# Minibinder substitutions against a DUF4398 domain-containing protein

The target was the DUF4398 domain-containing protein from Ectothiorhodosinus mongolicus.

Target sequence: MTAPVQEMSNARQTIQAARDAGAKTHAPEMLEQAEQLLQQASQELEEGDYISARNSALKAKQEAIQARQNALQKKQNE

Starting binder: SLFTELSPEDQAEFSAYISPNLEERLAAGGLPGVTEDDLPNLSDEDTKTANRVFDEAILAFKALKAQ

A model of the two together, with the target as the first chain:
């Protein structure tokens, strides 16, 4: 089982990769949602809702991946 | 939570401890046939059961480390 903390770490790394790709400029709403989902995962982990924490972290990672790809596409089209 | 009381090192060690027998522990706790891929889709009641199974595994891990 991927532990909630491992999935949260993966999401944090993916969010940073999205920032490095320019997502704050090119996909700001997706980046913000990824950060909010990661914060939600942290709260759920503190509450002992491990299943929800893992799911929220996975969703945060998925949003950050999309934000990164959108940012890279916008740079390519510039 | 019982997980966040663990140090970061123990959190990683616990993950290795539970990973190979998670499905057996779920079955023993009342969720037979539930796989890791099923976890996001559990009912609210089964989610509470799964979280209890996870807490029980953390307690067993802590007892082992205290020896």
């Amino acid at each position: 089982m991927t532990a909630p903390v491992q999935e949260m770490s993966n999401a944090r790394q993916t969010i940073q990769a999205a920032r490095d790709a320019g997502a704050k400029t090119h996909a700001p709403e997706m980046l913000e949602q990824a950060e909010q989902l990661l914060q939600q995962a942290s709260q759920e982990l503190e509450e002992g809702d491990y299943i929800s924490a893992r799911n929220s972290a996975l969703k945060a990672k998925q949003e950050a991946i999309q934000a990164r790809q959108n940012a890279l596409q916008k740079k390519q089209n510039e | 939570s019982l997980f966040t009381e663990l140090s970061p090192e123990d959190q990683a060690e616990f993950s290795a401890y539970i990973s190979p027998n998670l499905e057996e522990r779920l079955a023993a706790g009342g969720l037979p046939g539930v796989t890791e891929d099923d976890l996001p889709n559990l009912s609210d009641e089964d989610t509470k059961t799964a979280n209890r199974v996870f807490d029980e595994a953390i307690l067993a891990f802590k007892a082992l480390k205290a020896q």

None of these binders was made or assayed, so every structure and outcome is a prediction.

## The N-terminal loop and helix 2

In round 1, L2Y made the modelled interaction weaker. Binder L2, in the N-terminal loop, had only grazed target Y50, and tyrosine found no lasting partner. Binder S1 also lost its backbone hydrogen bond to target E46, so the ring may have unsettled the loop, despite some new packing nearby.

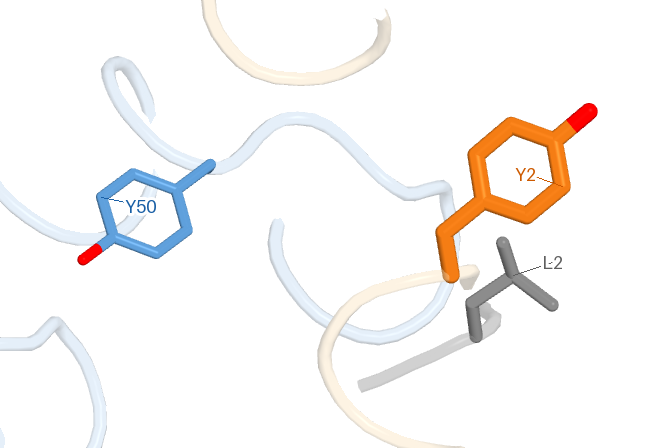
L2Y beside target Y50, with the old side chain gray, the new one orange and the target blue. Here and below, any dashes link polar atoms that lie close in one sampled model; the text goes by what most predictions agree on, which may be fewer bonds.

Round 2 combined P40Q, N51H and I58A and was predicted to be very damaging. Binder N51, on helix 2, had hydrogen-bonded to target D49 and the backbone of target Y50 and I51, a geometry histidine may not match. However, the variant could not be placed reliably, and the other substitutions may have contributed.

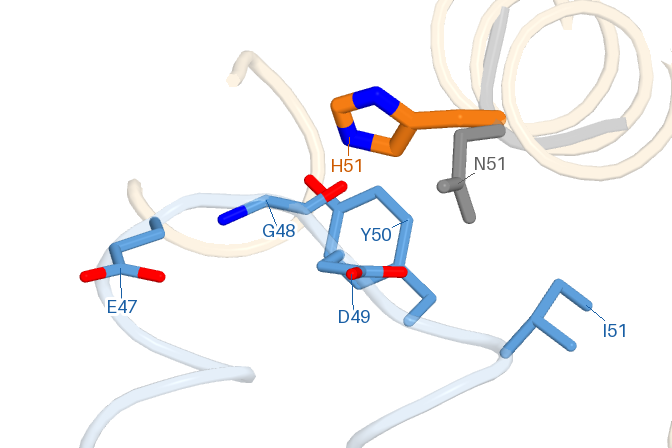
N51H overlaid on the earlier pose, near target D49, Y50 and I51.

With L2W and T4K in round 3, the modelled interaction got far weaker. Binder T4 had rested against target L45 and E46. Lysine might seem a match for that glutamate, but no convincing complex emerged, perhaps because the loop could not accommodate two larger residues.

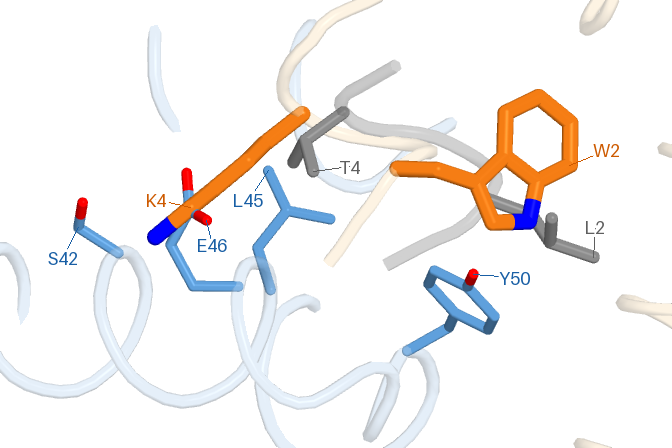
T4K and L2W on the earlier pose, with target L45, E46 and Y50.

F3M, T4W and N51Y, in round 4, were predicted to be severely damaging. Binder F3 had nestled among target V5, L45 and Y50, a hydrophobic patch suited to an aromatic ring. With positions 4 and 51 also changed and no dependable pose, the cause could not be isolated.

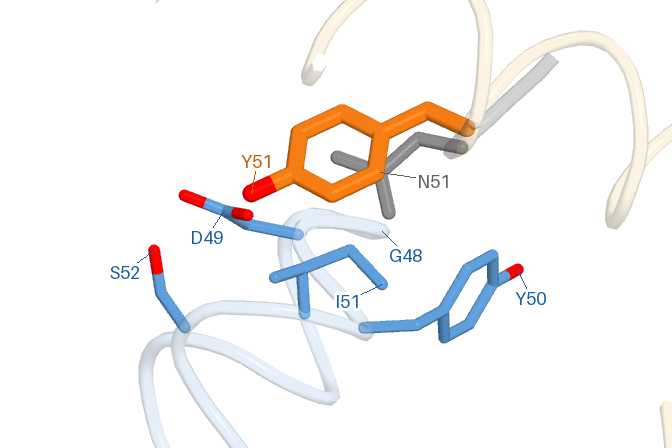
N51Y superimposed on the earlier pose, beside target G48 through S52.

Round 5 paired N51Y with D55S, and the modelled interaction became much weaker. Binder D55 had lain against target Y50 and hydrogen-bonded to it, one helical turn from binder N51. Replacing both polar partners of that tyrosine plausibly explained why the binding mode became uncertain.

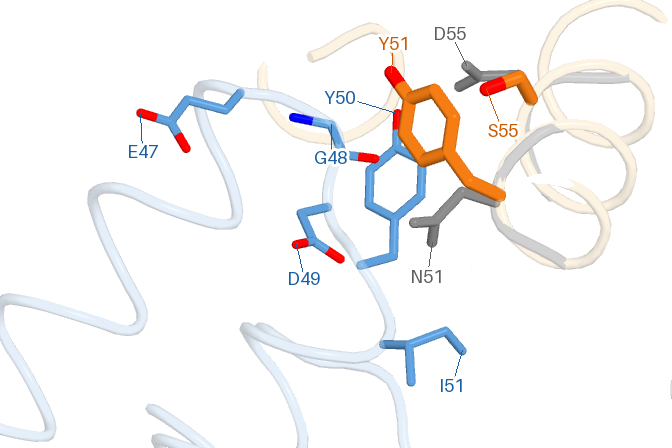
N51Y and D55S on the earlier pose, around target D49, Y50 and I51.

## Around target M1 and I51

In round 6, S19H, L22H and I58M were predicted to be highly damaging. On helix 1, binder L22 had packed against target M1, while binder S19 just brushed it. Polar histidine may suit methionine less well than leucine does, though there was no trustworthy pose to check.

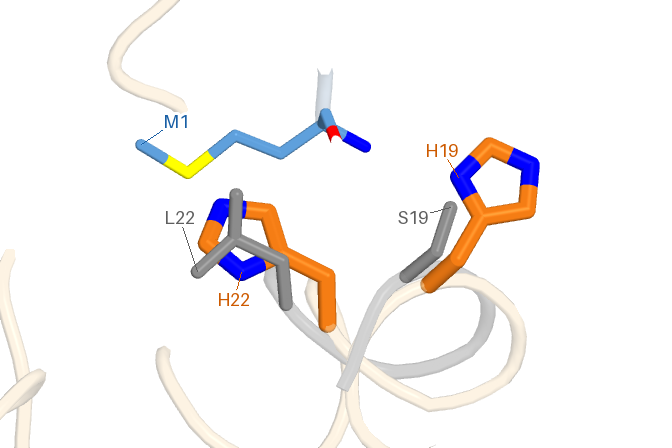
L22H and S19H overlaid on the earlier pose, next to target M1.

Round 7 introduced T4V and E36A, and the modelled interaction got stronger, making this the running best. Binder V4 kept threonine's contacts with target L45 and E46, with a methyl replacing the hydroxyl. Position 36, in the loop between the helices, stayed marginal. Elsewhere, binder S19 gained a backbone hydrogen bond with target M1, binder E23 packed against that methionine, and binder L39 reached target R54. Valine may have suited the neighbouring leucine, but neither substitution was tried alone.

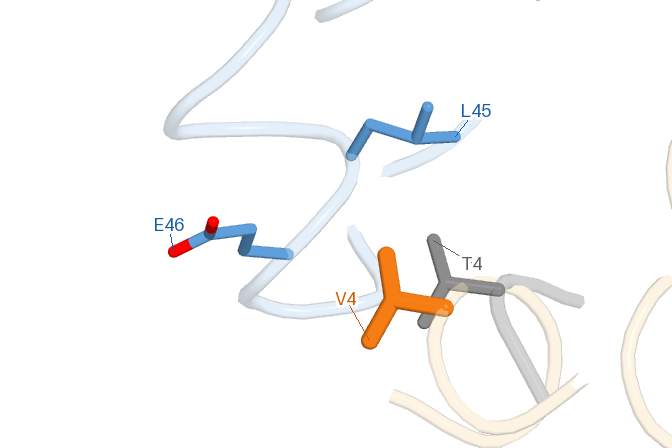
T4V against target L45 and E46.

T35Q and L42I weakened the modelled interaction in round 8. These loop positions lost their faint contacts with target M1 and I51, respectively. The contacts newly made by binder S19, E23 and L39 vanished too, suggesting an indirect effect through loop shape.

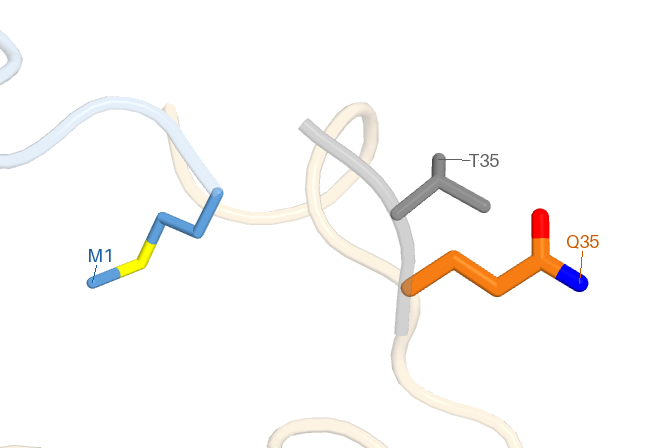
T35Q near target M1.

Round 9 tried L39A alone, which was predicted to be very damaging. Binder L39 had spanned target M1, I51 and R54, whereas alanine scarcely reached them, and binder S19 and E23 lost contacts with target M1. Leucine's hydrophobic bulk probably held this loop against the target.

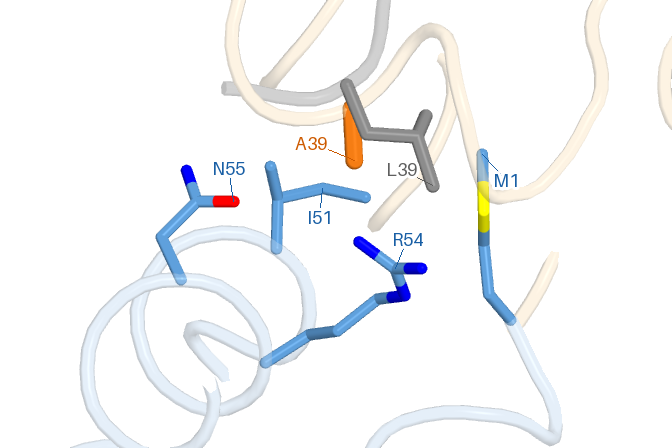
L39A among target M1, I51, R54 and N55.

The modelled interaction got far weaker with A50V in round 10. On helix 2, valine still met target I51 as alanine had, but binder S19 and E23 lost contacts with target M1, and binder P40 with target N55. The branched side chain may have wedged apart a close fit.

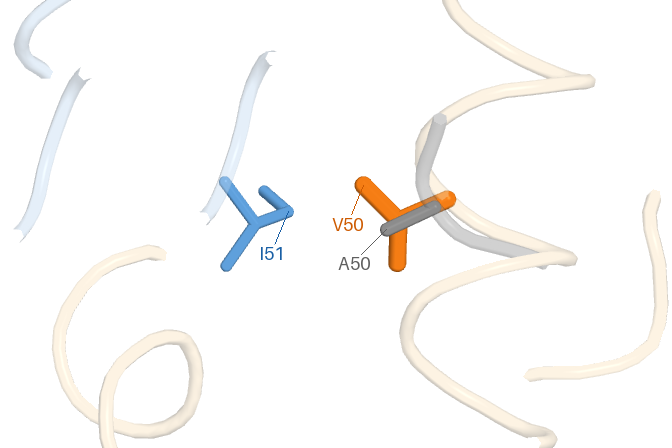
A50V facing target I51.

A50D and I58L, in round 11, were predicted to be severely damaging. No reliable complex was found. Aspartate put a charge where alanine had faced hydrophobic target I51, a likely penalty, although the change at binder I58, on the fringe of target Y50, could also have mattered.

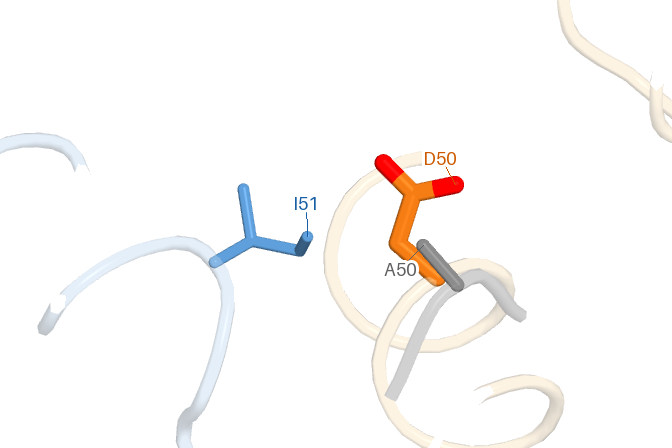
A50D placed on the earlier pose, beside target I51.

## Target T2, R54 and their surroundings

Round 12 brought P20A, A36E and L64E, which were predicted to be advantageous and joined V4 in the running best. The restored binder E36 formed a salt bridge with target R54, hydrogen-bonded to the side chain and backbone of target T2, and packed against target M1. Those gains seemingly outweighed the like charge of nearby target E7 and some lost packing by binder L39 and P40. Positions 20 and 64 made no persistent target contact, but could have helped indirectly.

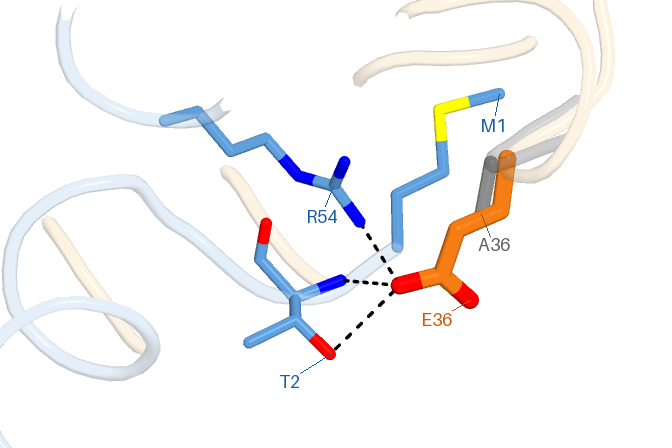
A36E with target M1, T2 and R54.

In round 13, S1Q, E36Y and N51H left the modelled interaction much weaker. All three original residues had made hydrogen bonds, binder S1 to the backbone of target L45 and E46. Tyrosine also lacked the charge for a salt bridge with target R54. The pose was too uncertain to apportion blame.

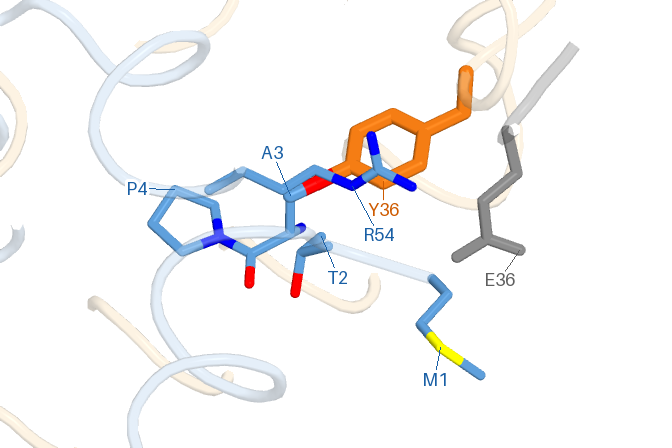
E36Y near target M1, T2 and R54.

L22F, alone in round 14, made the modelled interaction stronger and entered the running best. Leucine had contacted target M1, while phenylalanine reached both target M1 and I51, and binder L39 regained its packing against that pair. The larger ring probably filled out a hydrophobic cluster, offsetting contacts lost by binder E23, L26 and I58.

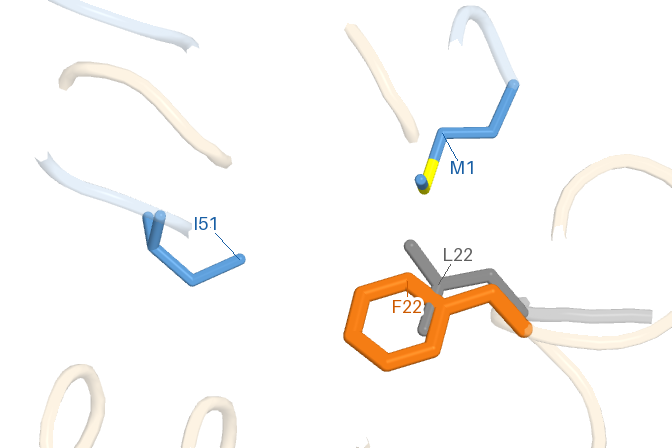
L22F beside target M1 and I51.

## Helix 2 at target Y50

Round 15 combined S1K, N51H and D55L, a set predicted to be highly damaging. It replaced side chains that had hydrogen-bonded to target L45, Y50 and I51, and no credible pose remained. Leucine could not reproduce aspartate's bond to target Y50, though that was only one possible cause.

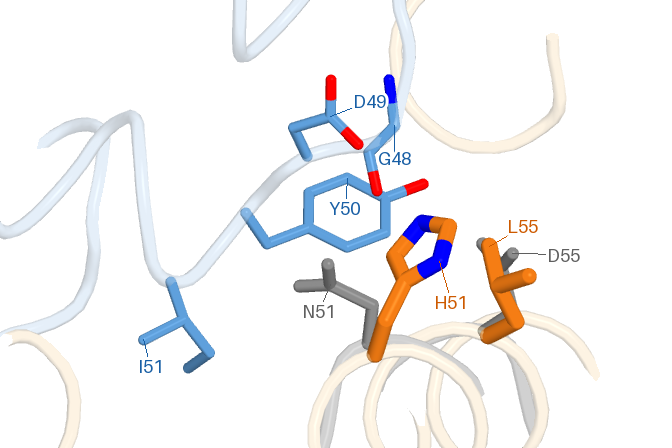
N51H and D55L on the earlier pose, with target G48 through I51.

With F54H in round 16, the modelled interaction got far weaker. Binder F54 had lain against target P4 and Y50, whereas histidine met target Y50 and I51. The binder shifted, and its S1 lost the hydrogen bonds to target L45 and E46. A smaller, more polar ring apparently could not maintain the original seating.

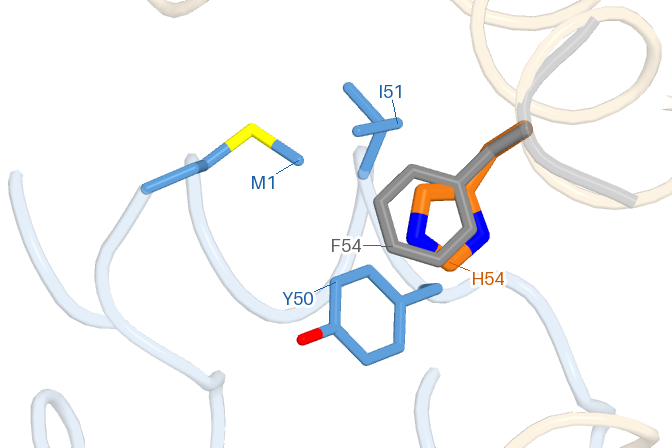
F54H near target M1, Y50 and I51, with the old binder overlaid on the new pose.

## Along the target's N-terminus

S19T was predicted to be tolerated in round 17, with no clear change, and the running best kept serine. Threonine preserved the hydrogen bonds to the backbone of target M1, consistent with both residues carrying a hydroxyl.

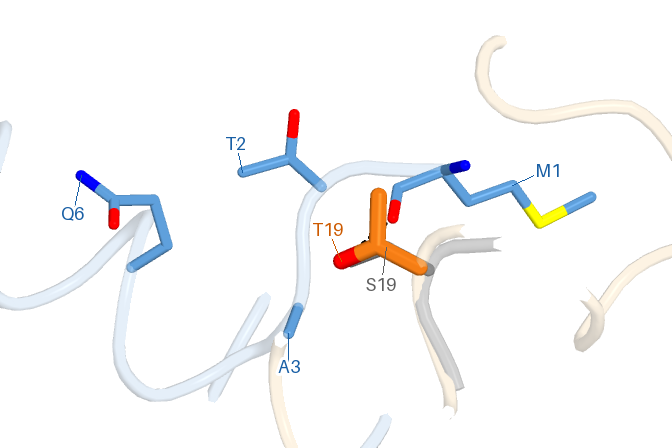
S19T alongside target M1, T2, A3 and Q6.

Round 18 paired S15N with A50P, and the modelled interaction became much weaker. Binder N15 packed against target T2 and A3 and hydrogen-bonded to the latter's backbone, where serine had made only glancing contact. Proline still touched target I51, but binder F3 lost its backbone hydrogen bond to target Y50, and binder F22 left target I51. Proline may have distorted helix 2, although its effect was not isolated.

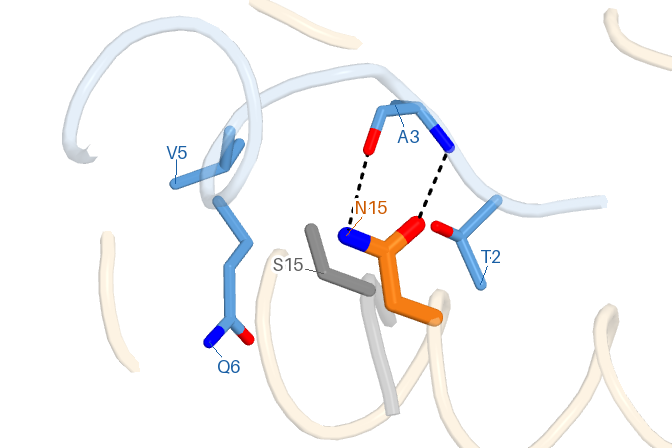
S15N with target T2, A3, V5 and Q6.

In round 19, E36R and F54I were predicted to be damaging. Arginine kept contact with target M1 but lost the hydrogen bonds to target T2 and the salt bridge to target R54, whose charge it shared. Isoleucine retained target Y50 but not P4. Either loss could have contributed.

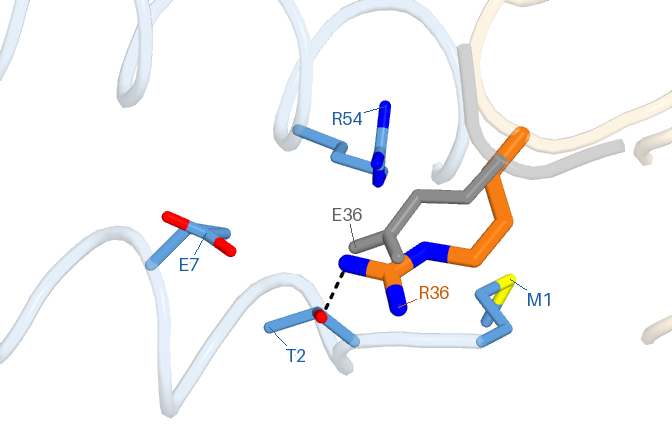
E36R among target M1, T2, E7 and R54.

## What this target wants from a binder

The best design came from round 14 and carried T4V, P20A, L22F and L64E. Its modelled interaction was far stronger than the starting binder's, with a confidently predicted interface.

Final binder: SLFVELSPEDQAEFSAYISANFEERLAAGGLPGVTEDDLPNLSDEDTKTANRVFDEAILAFKAEKAQ

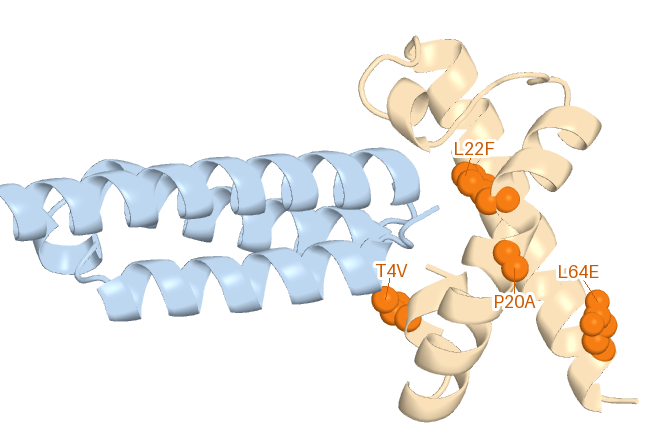
The final complex, with the target pale blue, the binder pale orange and side chains differing from the start as orange spheres.

The predictions favored hydrophobic packing in two areas. Binder F3, V4 and F54 together covered target P4, V5, L45 and Y50, while binder F22 and L39 gathered around target M1 and I51. Bulk suited positions 22 and 39, but binder position 50 did best as a small alanine.

The preferred polar residues were binder E36 for target T2 and R54, binder D55 for target Y50, and binder S1, N51 and a serine or threonine at 19 for the target backbone. Support for positions 1, 36, 51 and 55 was less direct, since they changed only in combinations, although every variant replacing binder N51 lacked a reliable pose.

The models argued against shrinking binder L39, putting histidine at 54 or enlarging binder A50, and more tentatively against a positive charge at 36 or a large aromatic residue at 2.